# Fitting a nanobody to a DUF4404 protein

The target is a DUF4404 family protein from Desulfobacterales, possibly a single domain of it. The site is a mostly helical surface with both hydrophobic and charged side chains.

Target sequence: MLKHTLEKIETKIKYSPNIPKDKKKEYFELLNELNADINELSKTQKETAESIKGFTKISAHEATRDQIDPNLVRISLEGLSSSVKELHASYPKLVNTVNSICSFLSKIGI

Starting nanobody: DVQLQASGGGSVQAGGSLRLSCVASQNVSDLHAMGWYRQVPGSQRERVALIVSKYKNYAGSVEGRFTISRDNAKNSIYLQMNNLKPEDSAVYYCRAFLDDYYWGQGTQVTVSS

Predicted starting complex, target first:
């Protein structure tokens, strides 16, 4: 589950060289919100939920490491967008949170 | 945590083929990403191929020659390597991502001119 990973990611965000200091709390709050949003989906569409978790974890790991792999970031964000494409009507809050994460990472130049 | 066993390396003439296998201790469908990296002495490990859900991505130097695949029934991923070149000689590592990155032991690929 994403919860245990969020504790590890919070520390990585704190010490990240690539996330602006004044944006670190916002990023963590988006990841926290996604964790809450995905619980309902996990009960009914486990495969889709696991894809969203995976791409989110990859993007967060890359965003917080010293030397970012831009291809892996791009693949993970494309995968996030693709994973929620069919969920707009059924899980609009989840889709909005995913879109916010993608927009956030794009805005800070990751 | 995640144990990975890579195999299938060996020696082959240029233009030949090899198939690498990586068996995971967990269902590969539960791993968020898997891939193959390679390393020559004195260099960093470089990405060769990545599989994330349905998405596949390749380093430019191997695109069109290498194919990554996943077989959930055998709990494995594979790297089919065709039209091998001496520049492909390296130790190949499989890697998985669950909550952090996990590495398998390397398997040597040697391509002779």
């Amino acid at each position: 589950m994403l919860k245990h990973t969020l504790e590890k990611i919070e520390t990585k965000i704190k010490y990240s060289p690539n996330i602006p200091k004044d944006k670190k709390k916002e990023y963590f709050e988006l990841l926290n919100e996604l964790n809450a949003d995905i619980n309902e989906l996990s009960k009914t569409q486990k495969e889709t939920a696991e894809s969203i978790k995976g791409f989110t974890k990859i993007s967060a790991h890359e965003a917080t490491r010293d030397q970012i792999d831009p291809n892996l970031v791009r693949i993970s964000l494309e995968g996030l967008s693709s994973s929620v494409k069919e969920l707009h009507a059924s899980y609009p809050k989840l889709v909005n949170t995913v879109n916010s994460i993608c927009s956030f990472l794009s805005k800070i130049g990751i | 945590d995640v144990q990975l066993q890579a195999s299938g390396g060996g020696s082959v003439q240029a233009g030949g083929s090899l198939r690498l296998s990586c068996v995971a201790s967990q269902n590969v469908s539960d791993l968020h990403a898997m891939g193959w990296y390679r390393q020559v002495p004195g260099s960093q490990r470089e990405r060769v191929a990545l599989i994330v859900s349905k998405y596949k991505n390749y380093a430019g130097s191997v695109e069109g020659r290498f194919t990554i695949s996943r077989d959930n029934a055998k709990n494995s991923i594979y790297l089919q390597m065709n039209n091998l070149k001496p520049e492909d000689s390296a130790v190949y590592y499989c890697r998985a991502f669950l909550d952090d990155y996990y590495w398998g032991q390397g398997t040597q690929v040697t391509v002779s001119s």

Residues are numbered sequentially along each chain, without an antibody numbering scheme. All structures and outcomes here are computed rather than measured, so real binding may differ. Each variant is made from and compared with the baseline, the best design so far.

## CDR2 and the neighbouring CDR1

Binder Asn57, in CDR2, only grazes target Ile75. What does N57W do to target engagement?

Prediction: Engagement probably weakens, and the mutation is dropped. No reliable pose emerges, though tryptophan may be too bulky for this edge of the site.

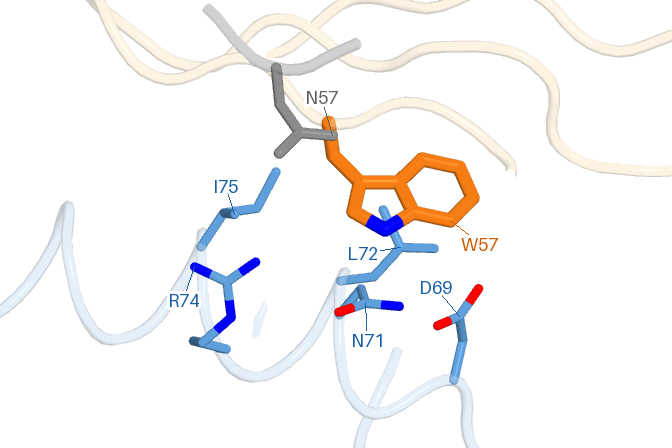
N57W near target Asn71, Leu72 and Ile75, with the old side chain gray, the new one orange and target residues blue. Each close-up shows one of several predicted models, with close polar atoms joined by dashes; the text counts only contacts that most of the models share.

Binder Tyr55 lies against target Phe55, Gly79 and Ser82, hydrogen-bonding to the serine. Does Y55T deserve priority when choosing binders to make?

Prediction: No, expected binding falls. The binder's placement becomes uncertain, perhaps because threonine is too short to replace the aromatic ring against target Phe55.

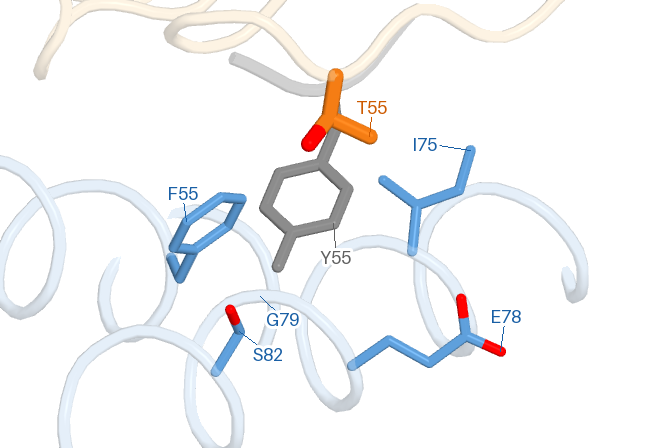
Y55T with target Phe55, Gly79 and Ser82.

Binder His32, in CDR1, rests on target Lys57. Would H32L compromise the binder's hold?

Prediction: Unlikely; the modelled hold stays about the same, and the baseline keeps histidine. Leucine meets target Gly54 and Lys57, while CDR2 gains contact with target Ser51 and loses it with Gly79. These changes may cancel out.

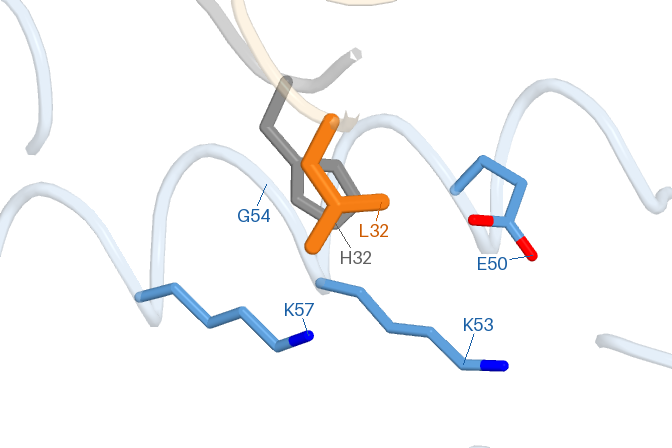
H32L with target Lys53, Gly54 and Lys57.

Binder Val52 sits against target Phe55, and binder Asn57 brushes target Ile75. How does V52A+N57H affect engagement?

Prediction: Engagement is expected to be much weaker, and no dependable pose is found. Alanine may leave a hydrophobic gap, but its effect cannot be separated from that of the histidine.

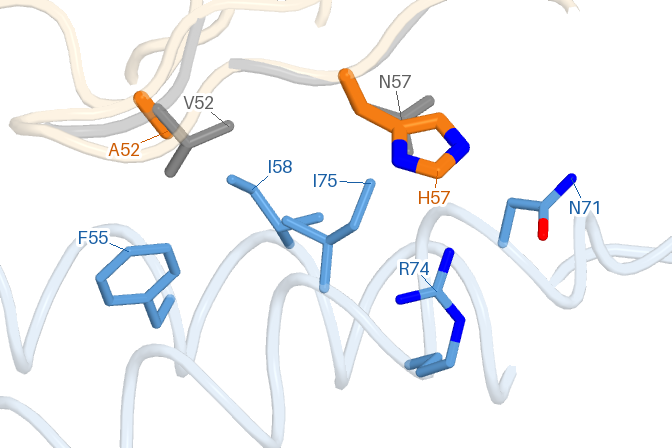
V52A+N57H with target Phe55, Ile58 and Ile75.

## CDR3 against the helices

Binder Phe97 contacts target Lys57, Ile58 and His61. Is F97Y worth prioritizing?

Prediction: Yes, predicted binding rises, and F97Y joins the baseline. Of those contacts, tyrosine keeps only Ile58, but binder His32, Leu50 and Val52 now reach target Glu50, Ile58 and Ser51, respectively. The benefit may come from better seating of the surrounding loops, since no hydrogen bond to the target appears for the new hydroxyl.

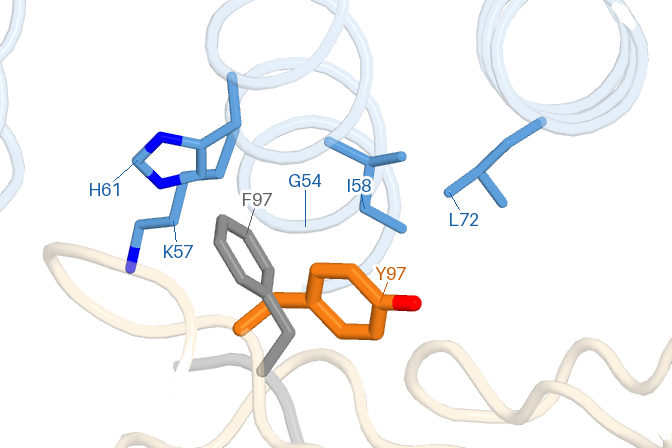
F97Y with target Lys57, Ile58 and His61.

Binder Leu98 lightly touches target Thr5, Lys57 and His61. Would L98K loosen the hold?

Prediction: Yes, the modelled hold weakens greatly. The lysine only skims target Lys57, the binder moves, and its His32 and Leu50 lose packing. Repulsion between the two positively charged lysines is a plausible cause.

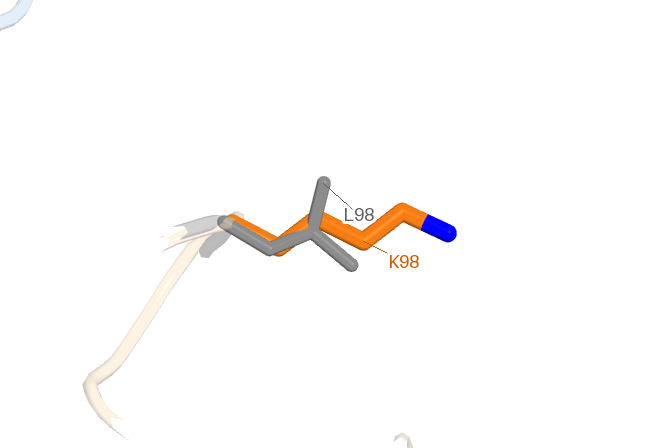
The old and new binder side chains of L98K.

Binder Asp100 forms a salt bridge with target Lys12. What is the consequence of D100E for engagement?

Prediction: Probably weaker engagement. The bridge survives, but the binder shifts toward target Asn71, Leu72 and Ile75, while CDR1 loses contacts with target Glu50, Lys53 and Ile58. Glutamate's extra methylene may preserve the charge pair at the cost of the fit elsewhere.

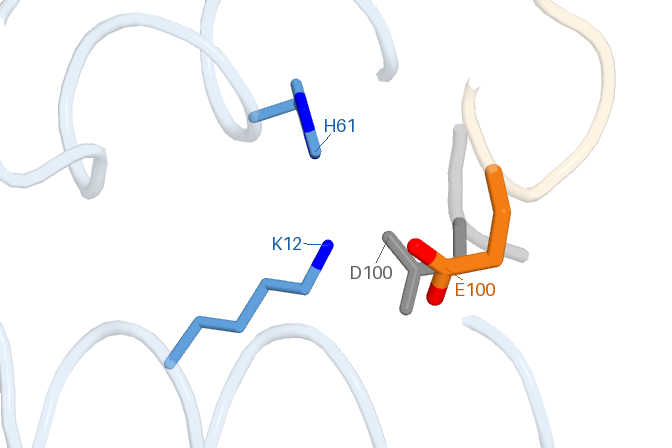
D100E with target Lys12 and His61.

## The CDR2 contact surface

In the current baseline, binder Tyr55 leans on target Phe55, and binder Asn57 on target Ile75. Should Y55F+N57L be a priority?

Prediction: No, computed binding falls sharply, with no trustworthy pose. Both mutations remove polar groups that may suit a partly exposed surface, although neither can be blamed individually.

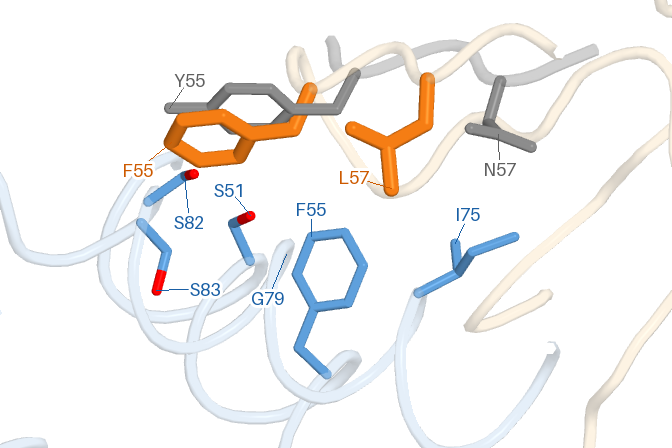
Y55F+N57L with target Phe55, Ile75 and Ser82.

Binder Ser53 touches target Glu50 and Ser51 and hydrogen-bonds to the latter. Would S53A put the hold at risk?

Prediction: Unlikely; the hold is expected to tighten, and S53A is carried forward. Alanine keeps both contacts without the hydrogen bond. That bond may not have repaid the cost of stripping water from the serine hydroxyl.

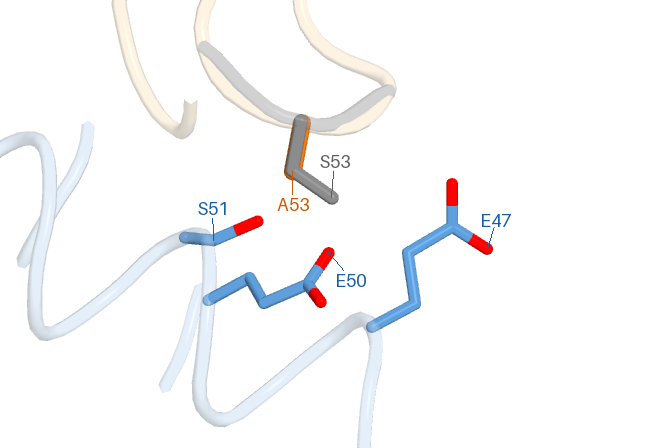
S53A with target Glu47, Glu50 and Ser51.

## The central patch and the target's N-terminal helix

Binder Asp99, in CDR3, makes glancing contact with target Thr5, Lys8 and His61. How does engagement respond to D99L?

Prediction: It is expected to weaken greatly, and the binder has no well-defined placement. The aspartate's negative charge may matter near target Lys8, since electrostatic attraction does not need close packing.

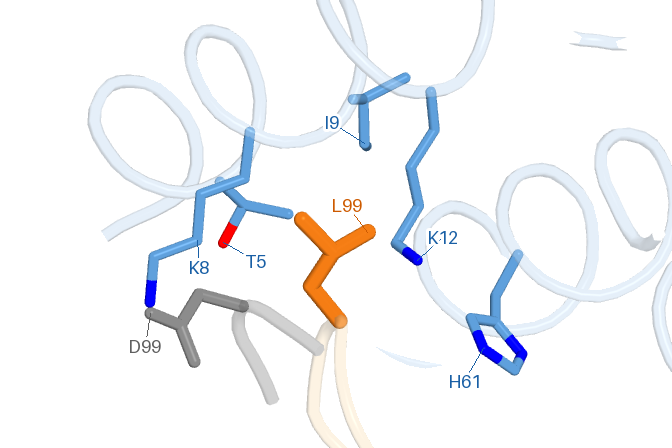
D99L with target Thr5, Lys8 and His61.

Binder Val52 now nestles against target Ser51, Gly54 and Phe55, while binder Tyr97 covers target Ile58. Is V52G+Y97R one to make first?

Prediction: No, predicted binding drops steeply, and the pose is unresolved. Glycine removes a hydrophobic side chain, and arginine puts a charge beside a nonpolar one. Either or both could be responsible.

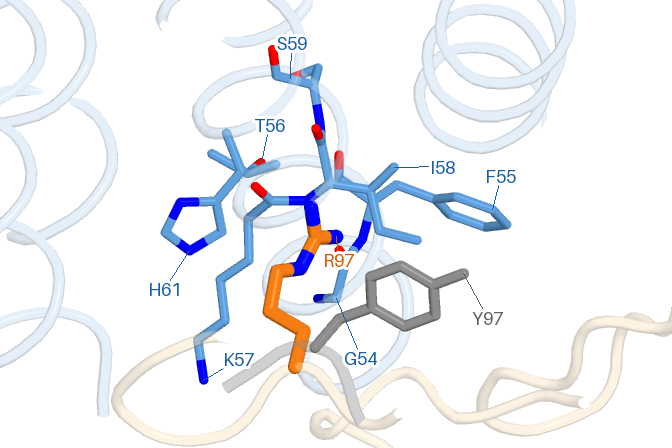
Y97R with target Gly54, Lys57, Ile58 and His61.

With binder Tyr97 still resting on target Ile58, would Y97T undermine the hold?

Prediction: Yes, the modelled hold suffers badly. Threonine meets target Leu72 in a shifted pose, and the contacts that binder His32, Leu50 and Val52 gained with F97Y disappear. A large aromatic side chain here seems to keep the binder in register.

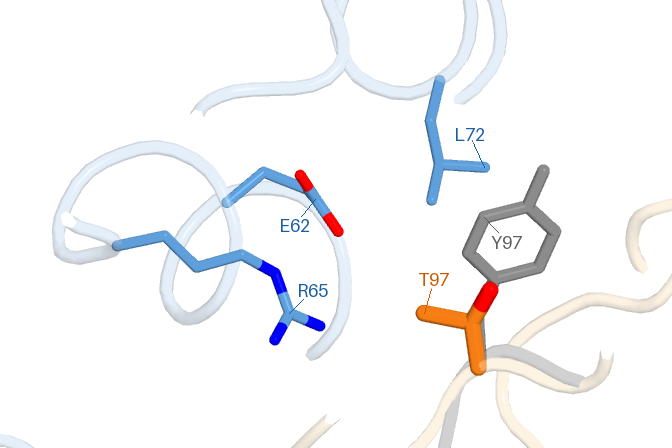
Y97T with target Glu62, Arg65 and Leu72.

Binder Asp99 grazes target Thr5, Lys8 and His61. Binder Tyr101 lies on target His61 and hydrogen-bonds to Glu62 and the Ile58 backbone. What does D99S+Y101F mean for engagement?

Prediction: Probably weaker engagement. Serine packs against target Thr5 and Lys8, but phenylalanine loses the hydrogen bonds and scarcely reaches His61. The missing tyrosine hydroxyl and the missing charge may both contribute.

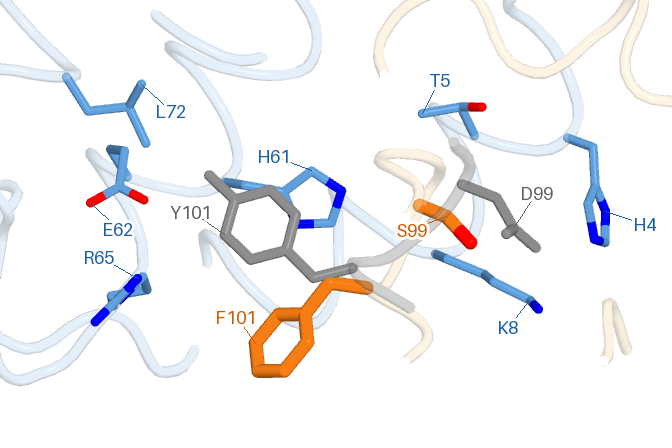
D99S+Y101F with target Thr5, Lys8, His61 and Glu62.

## CDR1 and the charged rim

Binder Asp30 just reaches target Met1 and Lys57, and binder Asp99 skims target Thr5, Lys8 and His61. Does D30Y+D99H merit priority?

Prediction: No, expected binding is far lower, and no pose is reliable. Losing two acidic residues near target lysines may be the cause, though the added bulk could also matter.

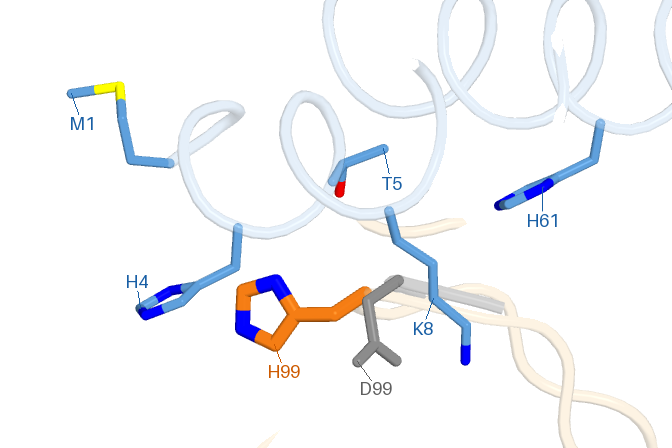
D99H with target His4, Thr5 and Lys8.

Given binder Asp30's slight contact with target Met1 and Lys57, would D30R alone compromise the hold?

Prediction: Yes, the computed hold is much weaker. Arginine finds no lasting partner, and binder His32 trades target Glu50 for Gly54 and Lys57. These contacts hardly explain so large a loss, but reversing the charge near target Lys57 might.

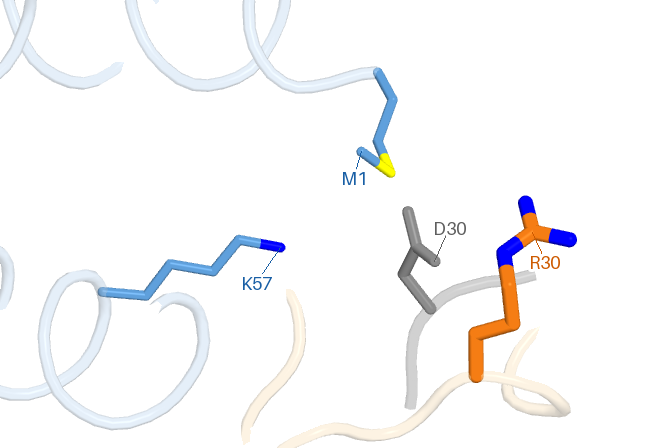
D30R with target Met1 and Lys57.

Binder His32 contacts target Glu50 and Lys53, and binder Ala53 contacts target Glu50 and Ser51. How does H32E+A53N change engagement?

Prediction: Engagement is expected to fall greatly. Yet glutamate forms a salt bridge with target Lys57, and asparagine hydrogen-bonds to target Ser51 and the Glu47 backbone. These bonds may fail to offset desolvation and the lost packing against Glu50; each mutation's share is unknown.

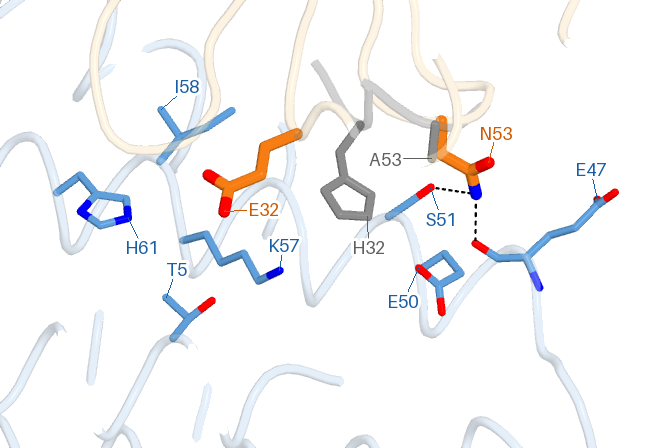
H32E+A53N with target Glu47, Glu50, Ser51 and Lys57.

## Around target Phe55 and Lys57

Binder Val52 fits against target Ser51, Gly54 and Phe55. Should V52I be prioritized?

Prediction: No, modelled binding falls a long way, leaving no credible pose. The space may be too tight for even one more carbon. Together with the alanine and glycine variants, which carry second mutations, this suggests a narrow size preference.

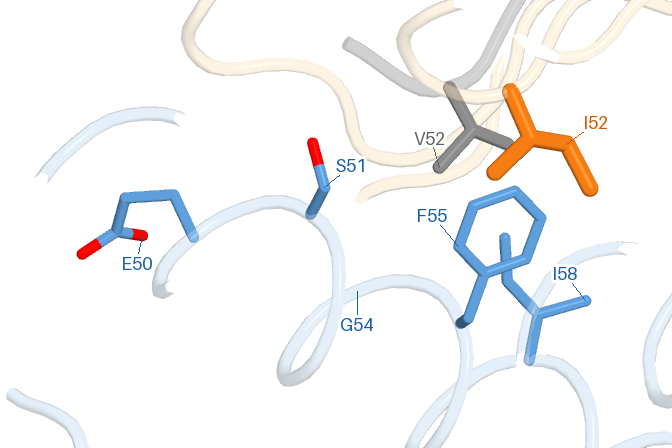
V52I with target Ser51, Gly54 and Phe55.

Binder Lys56, in CDR2, has no stable target contact, while the backbone of binder Leu98 now hydrogen-bonds to target His61. Would K56I+L98D weaken the hold?

Prediction: Unlikely; the predicted hold tightens, and both mutations enter the baseline. Aspartate keeps the backbone bond and adds a salt bridge to target Lys57, whereas isoleucine still lacks a steady partner. The bridge is the likelier explanation and fits the opposite result for L98K, but neither mutation is tested alone.

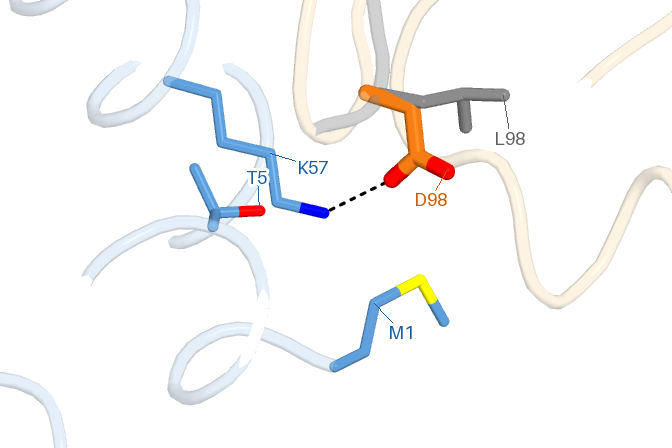
L98D with target Met1, Thr5 and Lys57.

## The whole interface

The best design carries S53A+K56I+F97Y+L98D. It is predicted to bind far better than the starting nanobody, with a confidently modelled interface.

Final sequence: DVQLQASGGGSVQAGGSLRLSCVASQNVSDLHAMGWYRQVPGSQRERVALIVAKYINYAGSVEGRFTISRDNAKNSIYLQMNNLKPEDSAVYYCRAYDDDYYWGQGTQVTVSS

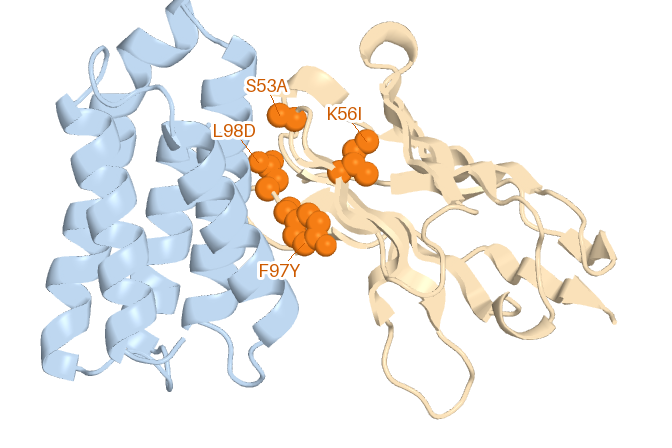
The final complex, with the target pale blue, the binder pale orange and the side chains that differ from the start as orange spheres.

At the centre, the predictions favor closely fitted hydrophobic packing. Binder Ala33, Leu50 and an aromatic residue at 97, preferably tyrosine, surround target Ile58. In CDR2, they favor valine at 52 and tyrosine at 55 against target Phe55, and a small nonpolar alanine at 53. Binder Asn57 stays beside target Ile75, and position 32 accepts histidine or, in the starting design, leucine.

Around this centre, they favor acidic side chains facing the target's lysines. In the final model, binder Asp98, Asp99 and Asp100 pair with target Lys57, Lys8 and Lys12, respectively, and Asp99 also hydrogen-bonds to target His4. Binder Asp30 appears worth keeping, as does Tyr101, which lies on target His61 and hydrogen-bonds to Glu62.

The predictions disfavor positive charge at binder positions 30 and 98, loss of the acid at 99 and a longer acid at 100. They also argue against resizing Val52, putting tryptophan at 57, or replacing the rings at 55 and 97 with threonine.